# Fitting a minibinder to a Priestia koreensis post-transcriptional regulator

Oily side chains gain from being buried, while charged ones pay a price for leaving water. The helical site on this post-transcriptional regulator from Priestia koreensis mixes the two, setting leucines, valines and aromatic rings beside glutamates, a lysine and an arginine. A binder has to cover the first group while accommodating the second.

Every structure and change in binding described here comes from computer prediction, not from the lab.

The target sequence: MPMYEEDYKRLLPVIQSKVEEFKLFGYGHVEFEEIWSFLCNKKWKKEKAVPPLYQAVNDVLSTKISDVMNYMTMESFKSSASTKMSDLGDLSDLFS

The starting minibinder, 91 residues long: DEEEEEEEEEEEEEEEEEGGGSKKSRLRRRFRRMKRKLKRILKKRFRIIKELLSPEGDEELLKLVQKAHIERAPEAMQELKEMYQEALNNN

Computed backbone of the complex, before any changes:
């Protein structure tokens, strides 16, 4: 089952607008996927679902670069160590 | 359908010219371009949001998101102003 695919498609243009904003400020390494991951895994974590569309849009608009960067730093440490230890072979074509 | 003015920065006078090194002039031009780009991003974002929420036909929700956008747009502009001031204070 796709993870929030309908909401993903609806929010895509709004989130891409934040990507352009972050890029303008010099944070071009923050991509769409990083913002989406932050929203799903941090902002909406206790909801375990995407909120209603208007709230989701507001959450995207209120996302600050510092919030995403802190999240990316934390997840990069955890994900890098965990992924490298437990499951390396199957992801090589995604990163390679 | 939009009835907004399309130009706001066609009038800009240089108001200081003592100590104006080439670095200060380059910084001003760069931040002017960044401001223009940011305004374009924010206008496009508002249009996207209007289109996204209009099919649902909920005017109250659209008003809430418009209010949030108005509040968040000034934050981005303020951040740009702070970057400019920091560059002027040199570093």
């Amino acid at each position: 089952m796709p993870m929030y695919e309908e909401d993903y498609k609806r929010l895509l243009p709004v989130i891409q607008s934040k990507v352009e904003e972050f890029k303008l400020f010099g944070y071009g390494h923050v991509e769409f996927e990083e913002i989406w991951s932050f929203l799903c895994n941090k902002k909406w974590k206790k909801e375990k679902a995407v909120p209603p569309l208007y709230q989701a849009v507001n959450d995207v608009l209120s996302t600050k670069i510092s919030d995403v960067m802190n999240y990316m730093t934390m997840e990069s440490f955890k994900s890098s160590a965990s992924t490298k230890m437990s499951d390396l072979g199957d992801l090589s074509d995604l990163f390679s | 359908d939009e009835e907004e003015e399309e130009e706001e920065e066609e009038e800009e006078e240089e108001e200081e010219e003592e100590g104006g090194g080439s670095k200060k002039s380059r910084l001003r031009r760069r931040f002017r371009r960044m401001k223009r780009k940011l305004k374009r991003i924010l206008k496009k974002r508002f249009r996207i949001i209007k289109e996204l929420l209009s099919p649902e036909g909920d005017e109250e929700l659209l008003k809430l998101v418009q209010k949030a956008h108005i509040e968040r747009a000034p934050e981005a502009m303020q951040e740009l102003k702070e970057m400019y001031q920091e560059a002027l204070n040199n570093n």

The binder meets the target with its second and third helices. Each round makes one or two substitutions in the current lead, the best binder so far, and compares the variant with it.

## 1. What do threonine in place of Ile48 and aspartate in place of Glu56 do to binding?

Predicted binding is essentially unaltered, so the starting design remains the lead. Threonine keeps isoleucine's contact with the target's Pro13. Aspartate, one carbon shorter than glutamate, loses both the salt bridge to target Arg10 and the contact with target Leu53, which suggests that neither is essential.

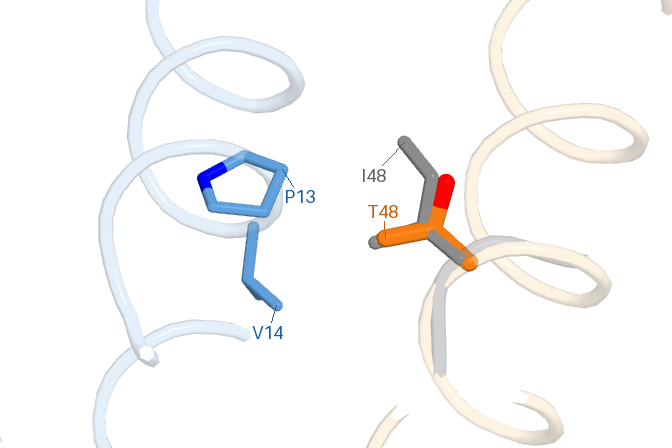
Threonine in place of Ile48 near target Pro13 and Val14, with the old side chain gray, the new one orange and target residues blue. The close-ups each come from a single predicted structure, whose polar contacts are dashed; some don't hold up in repeat predictions, and the text doesn't count them.

## 2. Are alanine in place of Glu56 and lysine in place of Arg72 harmful or helpful?

Neither: the pair is predicted to be roughly neutral and is not kept. Alanine gives up the salt bridge to target Arg10, again at no evident cost. Lys72 rests against target Leu61 and Ser62, where arginine only grazed Leu61, although a gain there could be masking a loss at position 56.

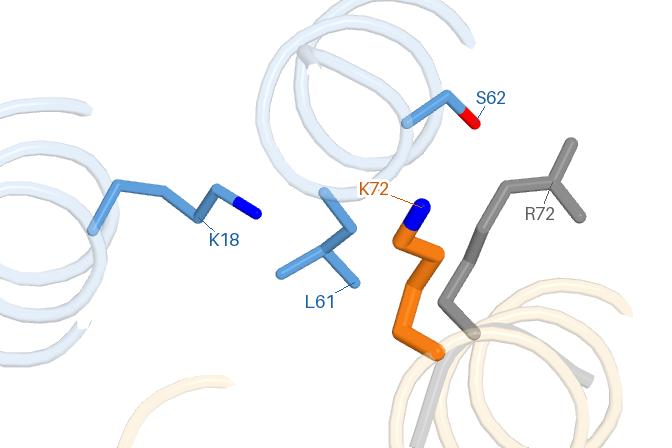
Lysine in place of Arg72, with target Lys18, Leu61 and Ser62.

## 3. Does binding rise with isoleucine in place of Val65 and valine in place of Met83?

No, it stays flat in the prediction, and the lead stands. Val65 touched target Tyr54 and Val57, and Met83 touched target Phe25, but neither replacement makes a lasting contact. Binder Leu38 also loses Phe25. The contacts do not explain why these losses cost so little.

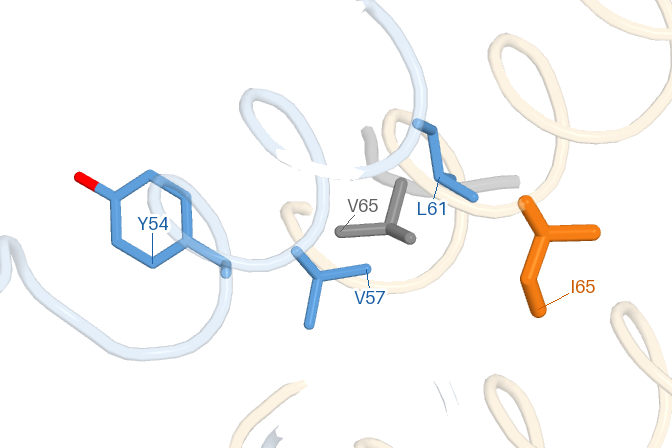
Isoleucine in place of Val65, with target Tyr54, Val57 and Leu61.

## 4. How does lysine in place of Arg45 affect binding?

Predicted binding is greatly reduced, and the variant is dropped. Arg45 hydrogen-bonds to the side chain and backbone of target Ser17, forms a salt bridge with Glu21 and lies against Leu61, though it sits near the like charge of Lys18. With lysine, the binder cannot be placed reliably. Lysine keeps the charge but has a single amine at its tip, so it probably cannot bridge several partners as arginine's broad, flat group does.

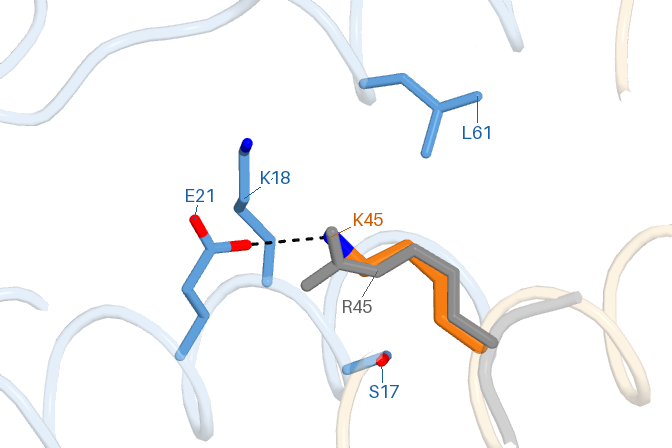
Lysine in place of Arg45, with target Ser17, Lys18, Glu21 and Leu61.

## 5. Do serine in place of Lys44 and tyrosine in place of Arg45 help or harm the complex?

They are predicted to harm it badly and are discarded. No dependable arrangement of the two proteins emerges. Serine cannot reproduce the salt bridge from Lys44 to target Glu20, and a rigid tyrosine ring seems ill suited to the hydrogen bonds around target Ser17 and Glu21. Either substitution could be responsible.

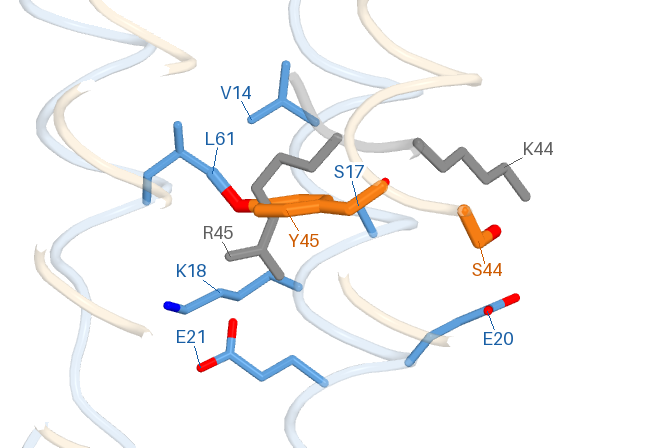
Tyrosine in place of Arg45 and serine in place of Lys44, with target residues including Ser17, Glu20 and Glu21.

## 6. Does binding rise with leucine in place of Ala76?

Yes, predicted binding rises, and this variant becomes the lead. Alanine scarcely reached target Glu21 and Phe25, whereas leucine settles against both. The larger hydrocarbon probably fills a gap and shields more of the aromatic ring from water. Elsewhere, binder Ile48 gains target Val14, while binder Ile49 loses target Val57.

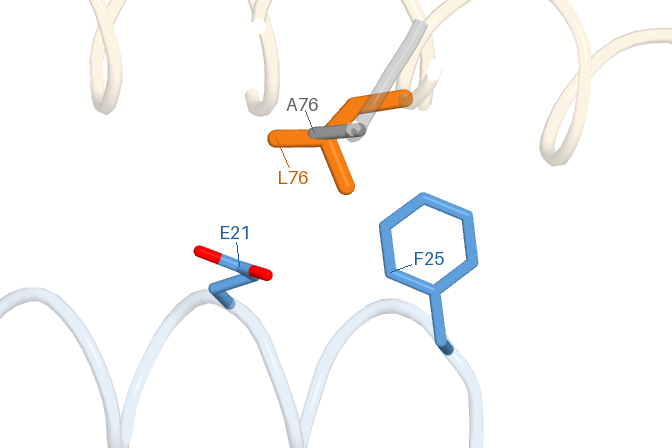
Leucine in place of Ala76, with target Glu21 and Phe25.

## 7. What does isoleucine in place of Leu62 mean for binding?

Computed binding is about the same, so leucine stays. Binder Leu62 only brushed target Tyr54, and isoleucine has no consistent partner, as might be expected at the fringe of an interface. New contacts from binder Leu52 to target Val14 and from binder Arg72 to target Ser62 bring no clear benefit.

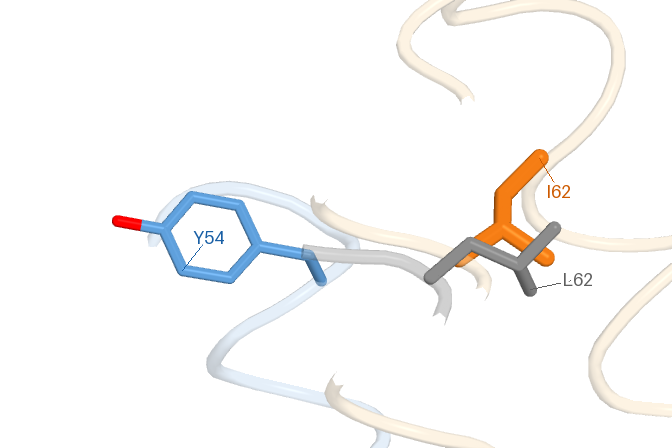
Isoleucine in place of Leu62, with target Tyr54.

## 8. Is leucine in place of Ile48 harmful or helpful?

It is roughly neutral in the model, and the current lead is retained. Leucine keeps the contact with target Pro13 but lets go of Val14. Together with the earlier threonine variant, this suggests that position 48 tolerates some variety among uncharged side chains of moderate size.

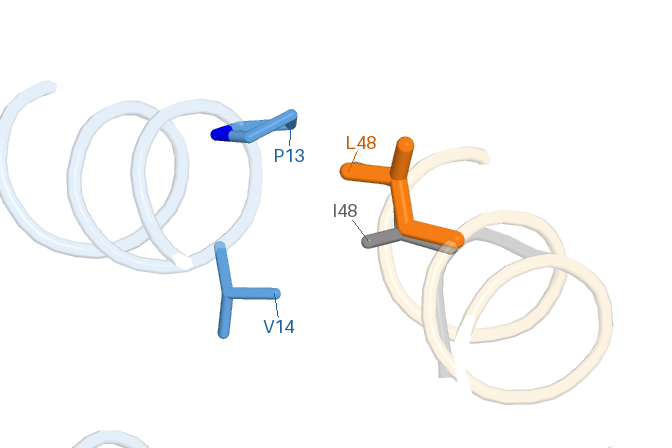
Leucine in place of Ile48, with target Pro13 and Val14.

## 9. Does binding rise with aspartate in place of Ile49 and isoleucine in place of Gly57?

No, predicted binding falls steeply, and both are dropped. Ile49 lay against target Leu61, and aspartate holds no contact. In the binder's loop, Ile57 meets target Tyr54, which glycine hardly reached. Binder His69 picks up target Leu61, but Leu38 loses target Phe25 and Ile48 loses target Val14. A charge facing an oily surface is a plausible cause, though losing a flexible loop glycine could also hurt.

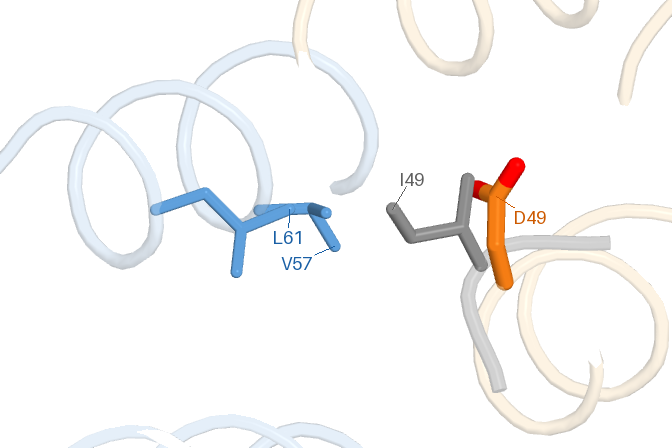
Aspartate in place of Ile49, with target Val57 and Leu61.

## 10. What does glutamine in place of Arg45 do to binding?

Predicted binding is enhanced, and glutamine joins Leu76 in the lead. It hydrogen-bonds to target Ser17 and Glu21 and still lies against Leu61. The salt bridge and the bond to Ser17's backbone are gone, but so is the like charge beside target Lys18.

A flat, branched polar tip, shared by arginine and glutamine but missing from lysine, may be what matters, with the neutral version avoiding repulsion. Binder Ile41, Leu52 and Val65 also gain target Glu21, Val14 and Asn58 respectively, while Leu52 leaves target Leu53.

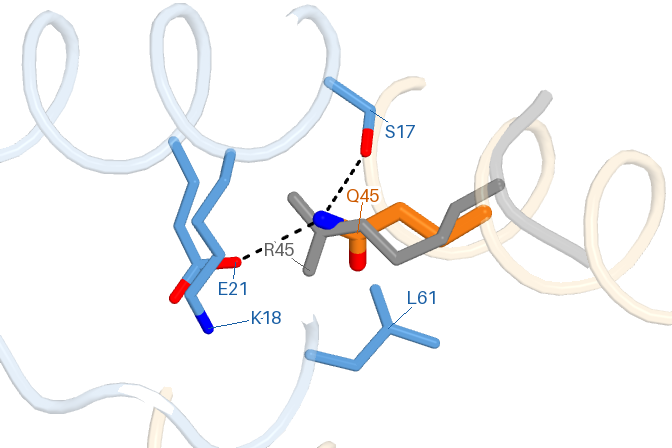
Glutamine in place of Arg45, with target Ser17, Lys18, Glu21 and Leu61.

## 11. Are arginine in place of Leu61 and leucine in place of Glu79 harmful or helpful?

The prediction finds them helpful, and both are carried forward. Each keeps its predecessor's partner: binder Arg61 meets target Tyr54, and Leu79 meets target Phe25. Binder Leu53 loses touch with target Val57. Arginine can lay its long side chain along an aromatic ring, and leucine should suit phenylalanine better than a carboxylate does. Since they arrive together, neither can claim the gain.

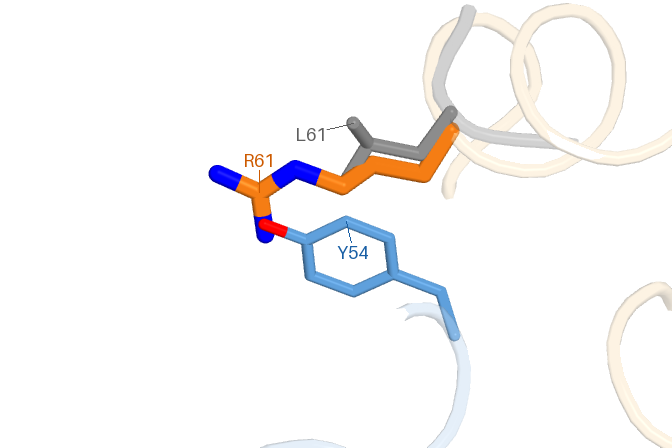
Arginine in place of binder Leu61, with target Tyr54.

## 12. Does binding rise with arginine in place of Ile48 and glutamate in place of Met83?

No, it drops sharply in the prediction, and the lead is unchanged. Ile48 covered target Pro13 and Val14, and Met83 touched target Phe25. With both charged, the model finds no convincing complex. Each position has tolerated an uncharged replacement, so charge against nonpolar surface is a likely problem, as is arginine's bulk. The blame cannot be divided.

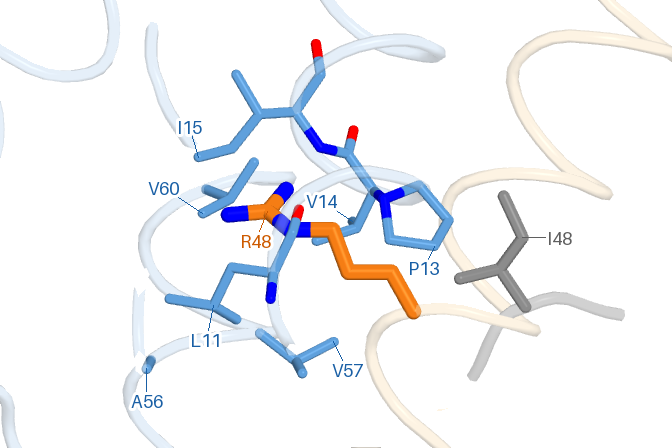
Arginine in place of Ile48, laid onto the earlier design's pose, with target residues including Pro13, Val14 and Val57.

## 13. How does phenylalanine in place of the binder's Leu53 affect binding?

Predicted binding is much reduced, so leucine stays. The ring touches the same target residues, Leu53 and Tyr54, but other contacts shift. Binder Leu52 trades target Val14 for Arg10, Glu56 loses target Leu53, and Arg72 loses a hydrogen bond to target Asn58, although Val65 gains target Val57. The bulkier side chain may be nudging the helices out of their preferred fit.

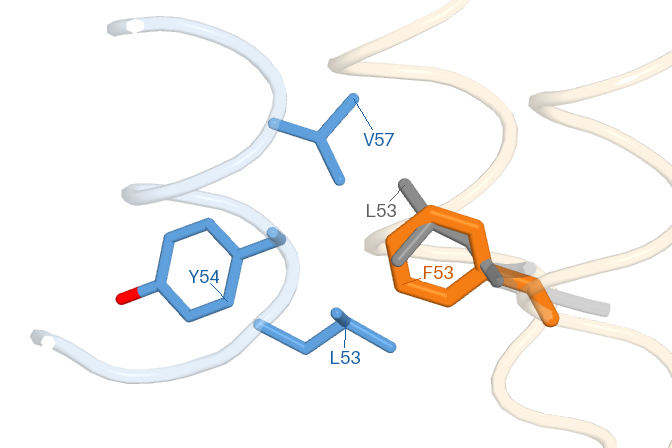
Phenylalanine in place of binder Leu53, with target Leu53, Tyr54 and Val57.

## 14. Do arginine in place of Ile49 and isoleucine in place of Leu64 help or harm the complex?

They are very harmful in the model, and neither is kept. The binder's position becomes uncertain. Leu64 had only a glancing contact with target Tyr54, so suspicion falls on replacing Ile49, which lay against target Leu61. Both charges have now fared poorly at position 49, though each came with a second substitution.

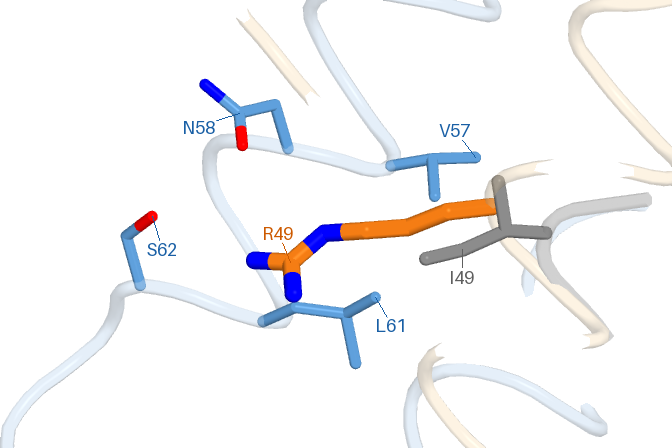
Arginine in place of Ile49, with target Val57, Asn58, Leu61 and Ser62.

## 15. Does binding rise with asparagine in place of Leu52?

No, predicted binding falls a long way, and the variant is set aside. Leu52 rested against target Val14, and with asparagine there is no trustworthy model of the complex. The side chains are similar in shape, but an amide needs hydrogen-bond partners that valine's side chain cannot supply. Asparagine is also a poorer helix former, which may add to the cost.

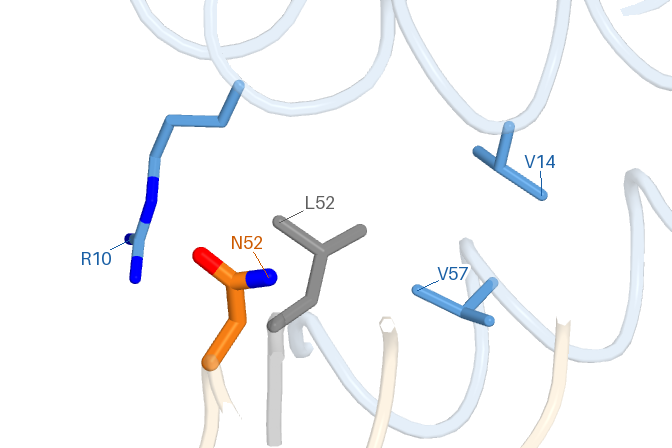
Asparagine in place of Leu52, laid onto the earlier design's pose, with target Arg10, Val14 and Val57.

## 16. What does valine in place of Arg61 mean for binding?

Computed binding is reduced, so arginine remains. Valine still touches target Tyr54, but binder Leu52 loses target Val14. A short, branched side chain probably covers the ring less well. This favors arginine over valine without showing whether it beats the original leucine.

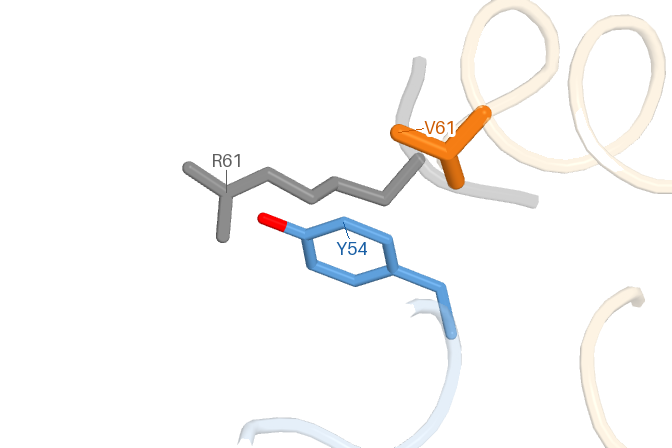
Valine in place of Arg61, with target Tyr54.

## 17. Are arginine in place of Lys37 and aspartate in place of Arg61 harmful or helpful?

The pair is predicted to be harmful and is not adopted. Arg37 keeps lysine's contact with target Leu24, Asp61 still meets target Tyr54, and binder Leu64 now reaches that ring too. The contacts alone do not account for the decline. A preference for length at position 61 would fit both this and the valine result, but Arg37 may contribute.

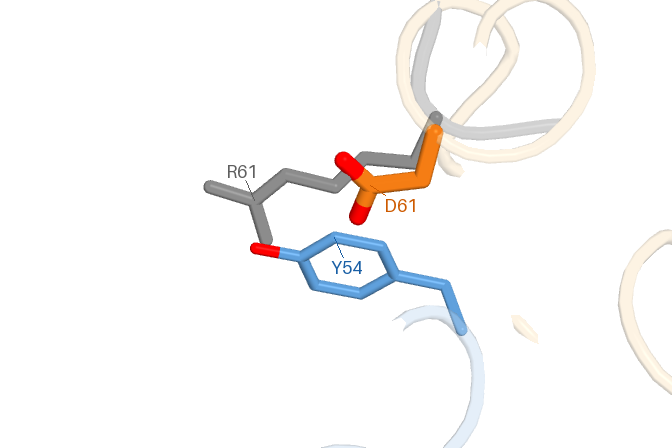
Aspartate in place of Arg61, with target Tyr54.

## 18. Does binding rise with phenylalanine in place of Arg72 and tyrosine in place of Leu80?

No, predicted binding falls, and the current lead holds. Arg72 hydrogen-bonded to target Asn58 and touched Leu61 and Ser62, while phenylalanine retains only Ser62. Tyr80 meets target Phe25 as leucine did, and binder Met34 and His69 gain target Phe25 and Leu61 respectively. The lost hydrogen bond may explain the decline, as may crowding by tyrosine.

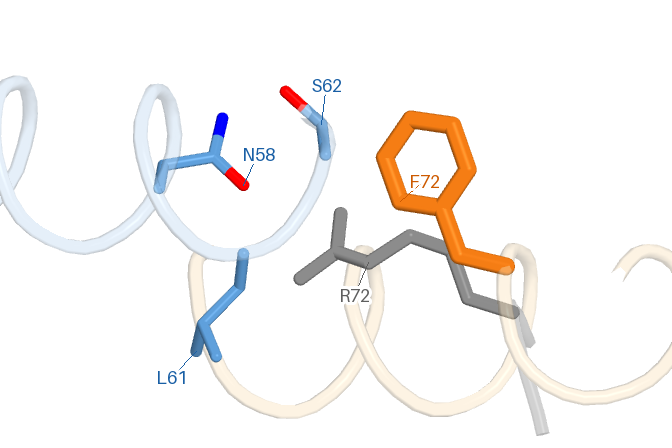
Phenylalanine in place of Arg72, with target Asn58, Leu61 and Ser62.

## What this target wants from a binder

The best design is the lead from round 11, with glutamine in place of Arg45, arginine in place of Leu61, and leucines in place of Ala76 and Glu79. It is predicted to bind far better than the starting design, and its interface is modelled with confidence.

Its sequence: DEEEEEEEEEEEEEEEEEGGGSKKSRLRRRFRRMKRKLKRILKKQFRIIKELLSPEGDEERLKLVQKAHIERAPELMQLLKEMYQEALNNN

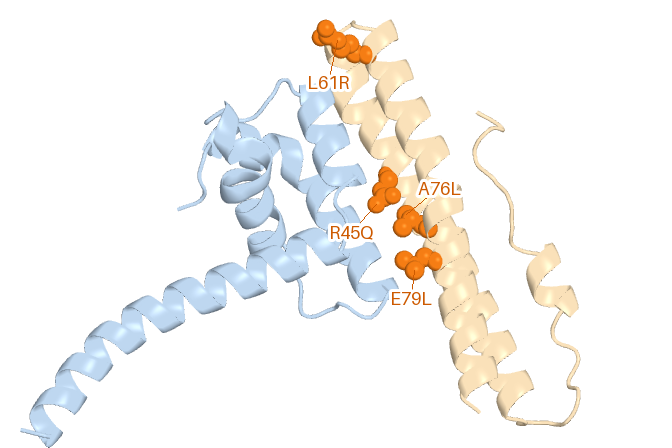
The final complex, with the target pale blue, the binder pale orange and side chains that differ from the start as orange spheres.

The predictions favor nonpolar cover for the target's Leu24 and Phe25. Binder Met34, Lys37, Leu38 and Ile41 meet the leucine, while Leu38, Leu76, Leu79, Leu80 and Met83 surround the ring. Growing position 76 from alanine to leucine helps on its own.

Along the rest of the second helix, they favor medium-sized aliphatic side chains: binder Ile48 and Leu52 against target Pro13 and Val14, Ile49 against target Leu61, and Leu53 against target Leu53 and Tyr54.

For the target's polar cluster, they favor neutral glutamine at binder position 45, bonding to Ser17 and Glu21. Binder Lys44 pairs with target Glu20 and Arg72 bonds to target Asn58, though neither is tested alone. A long side chain at binder position 61 appears to suit target Tyr54, while the salt bridge from binder Glu56 looks dispensable.

The predictions argue against lysine at binder position 45, asparagine at 52, phenylalanine at 53 and valine at 61. With less certainty, because the substitutions came in pairs, they also discourage charges at 48, 49 and 83, tyrosine at 45, aspartate at 61 and aromatic rings at 72 and 80.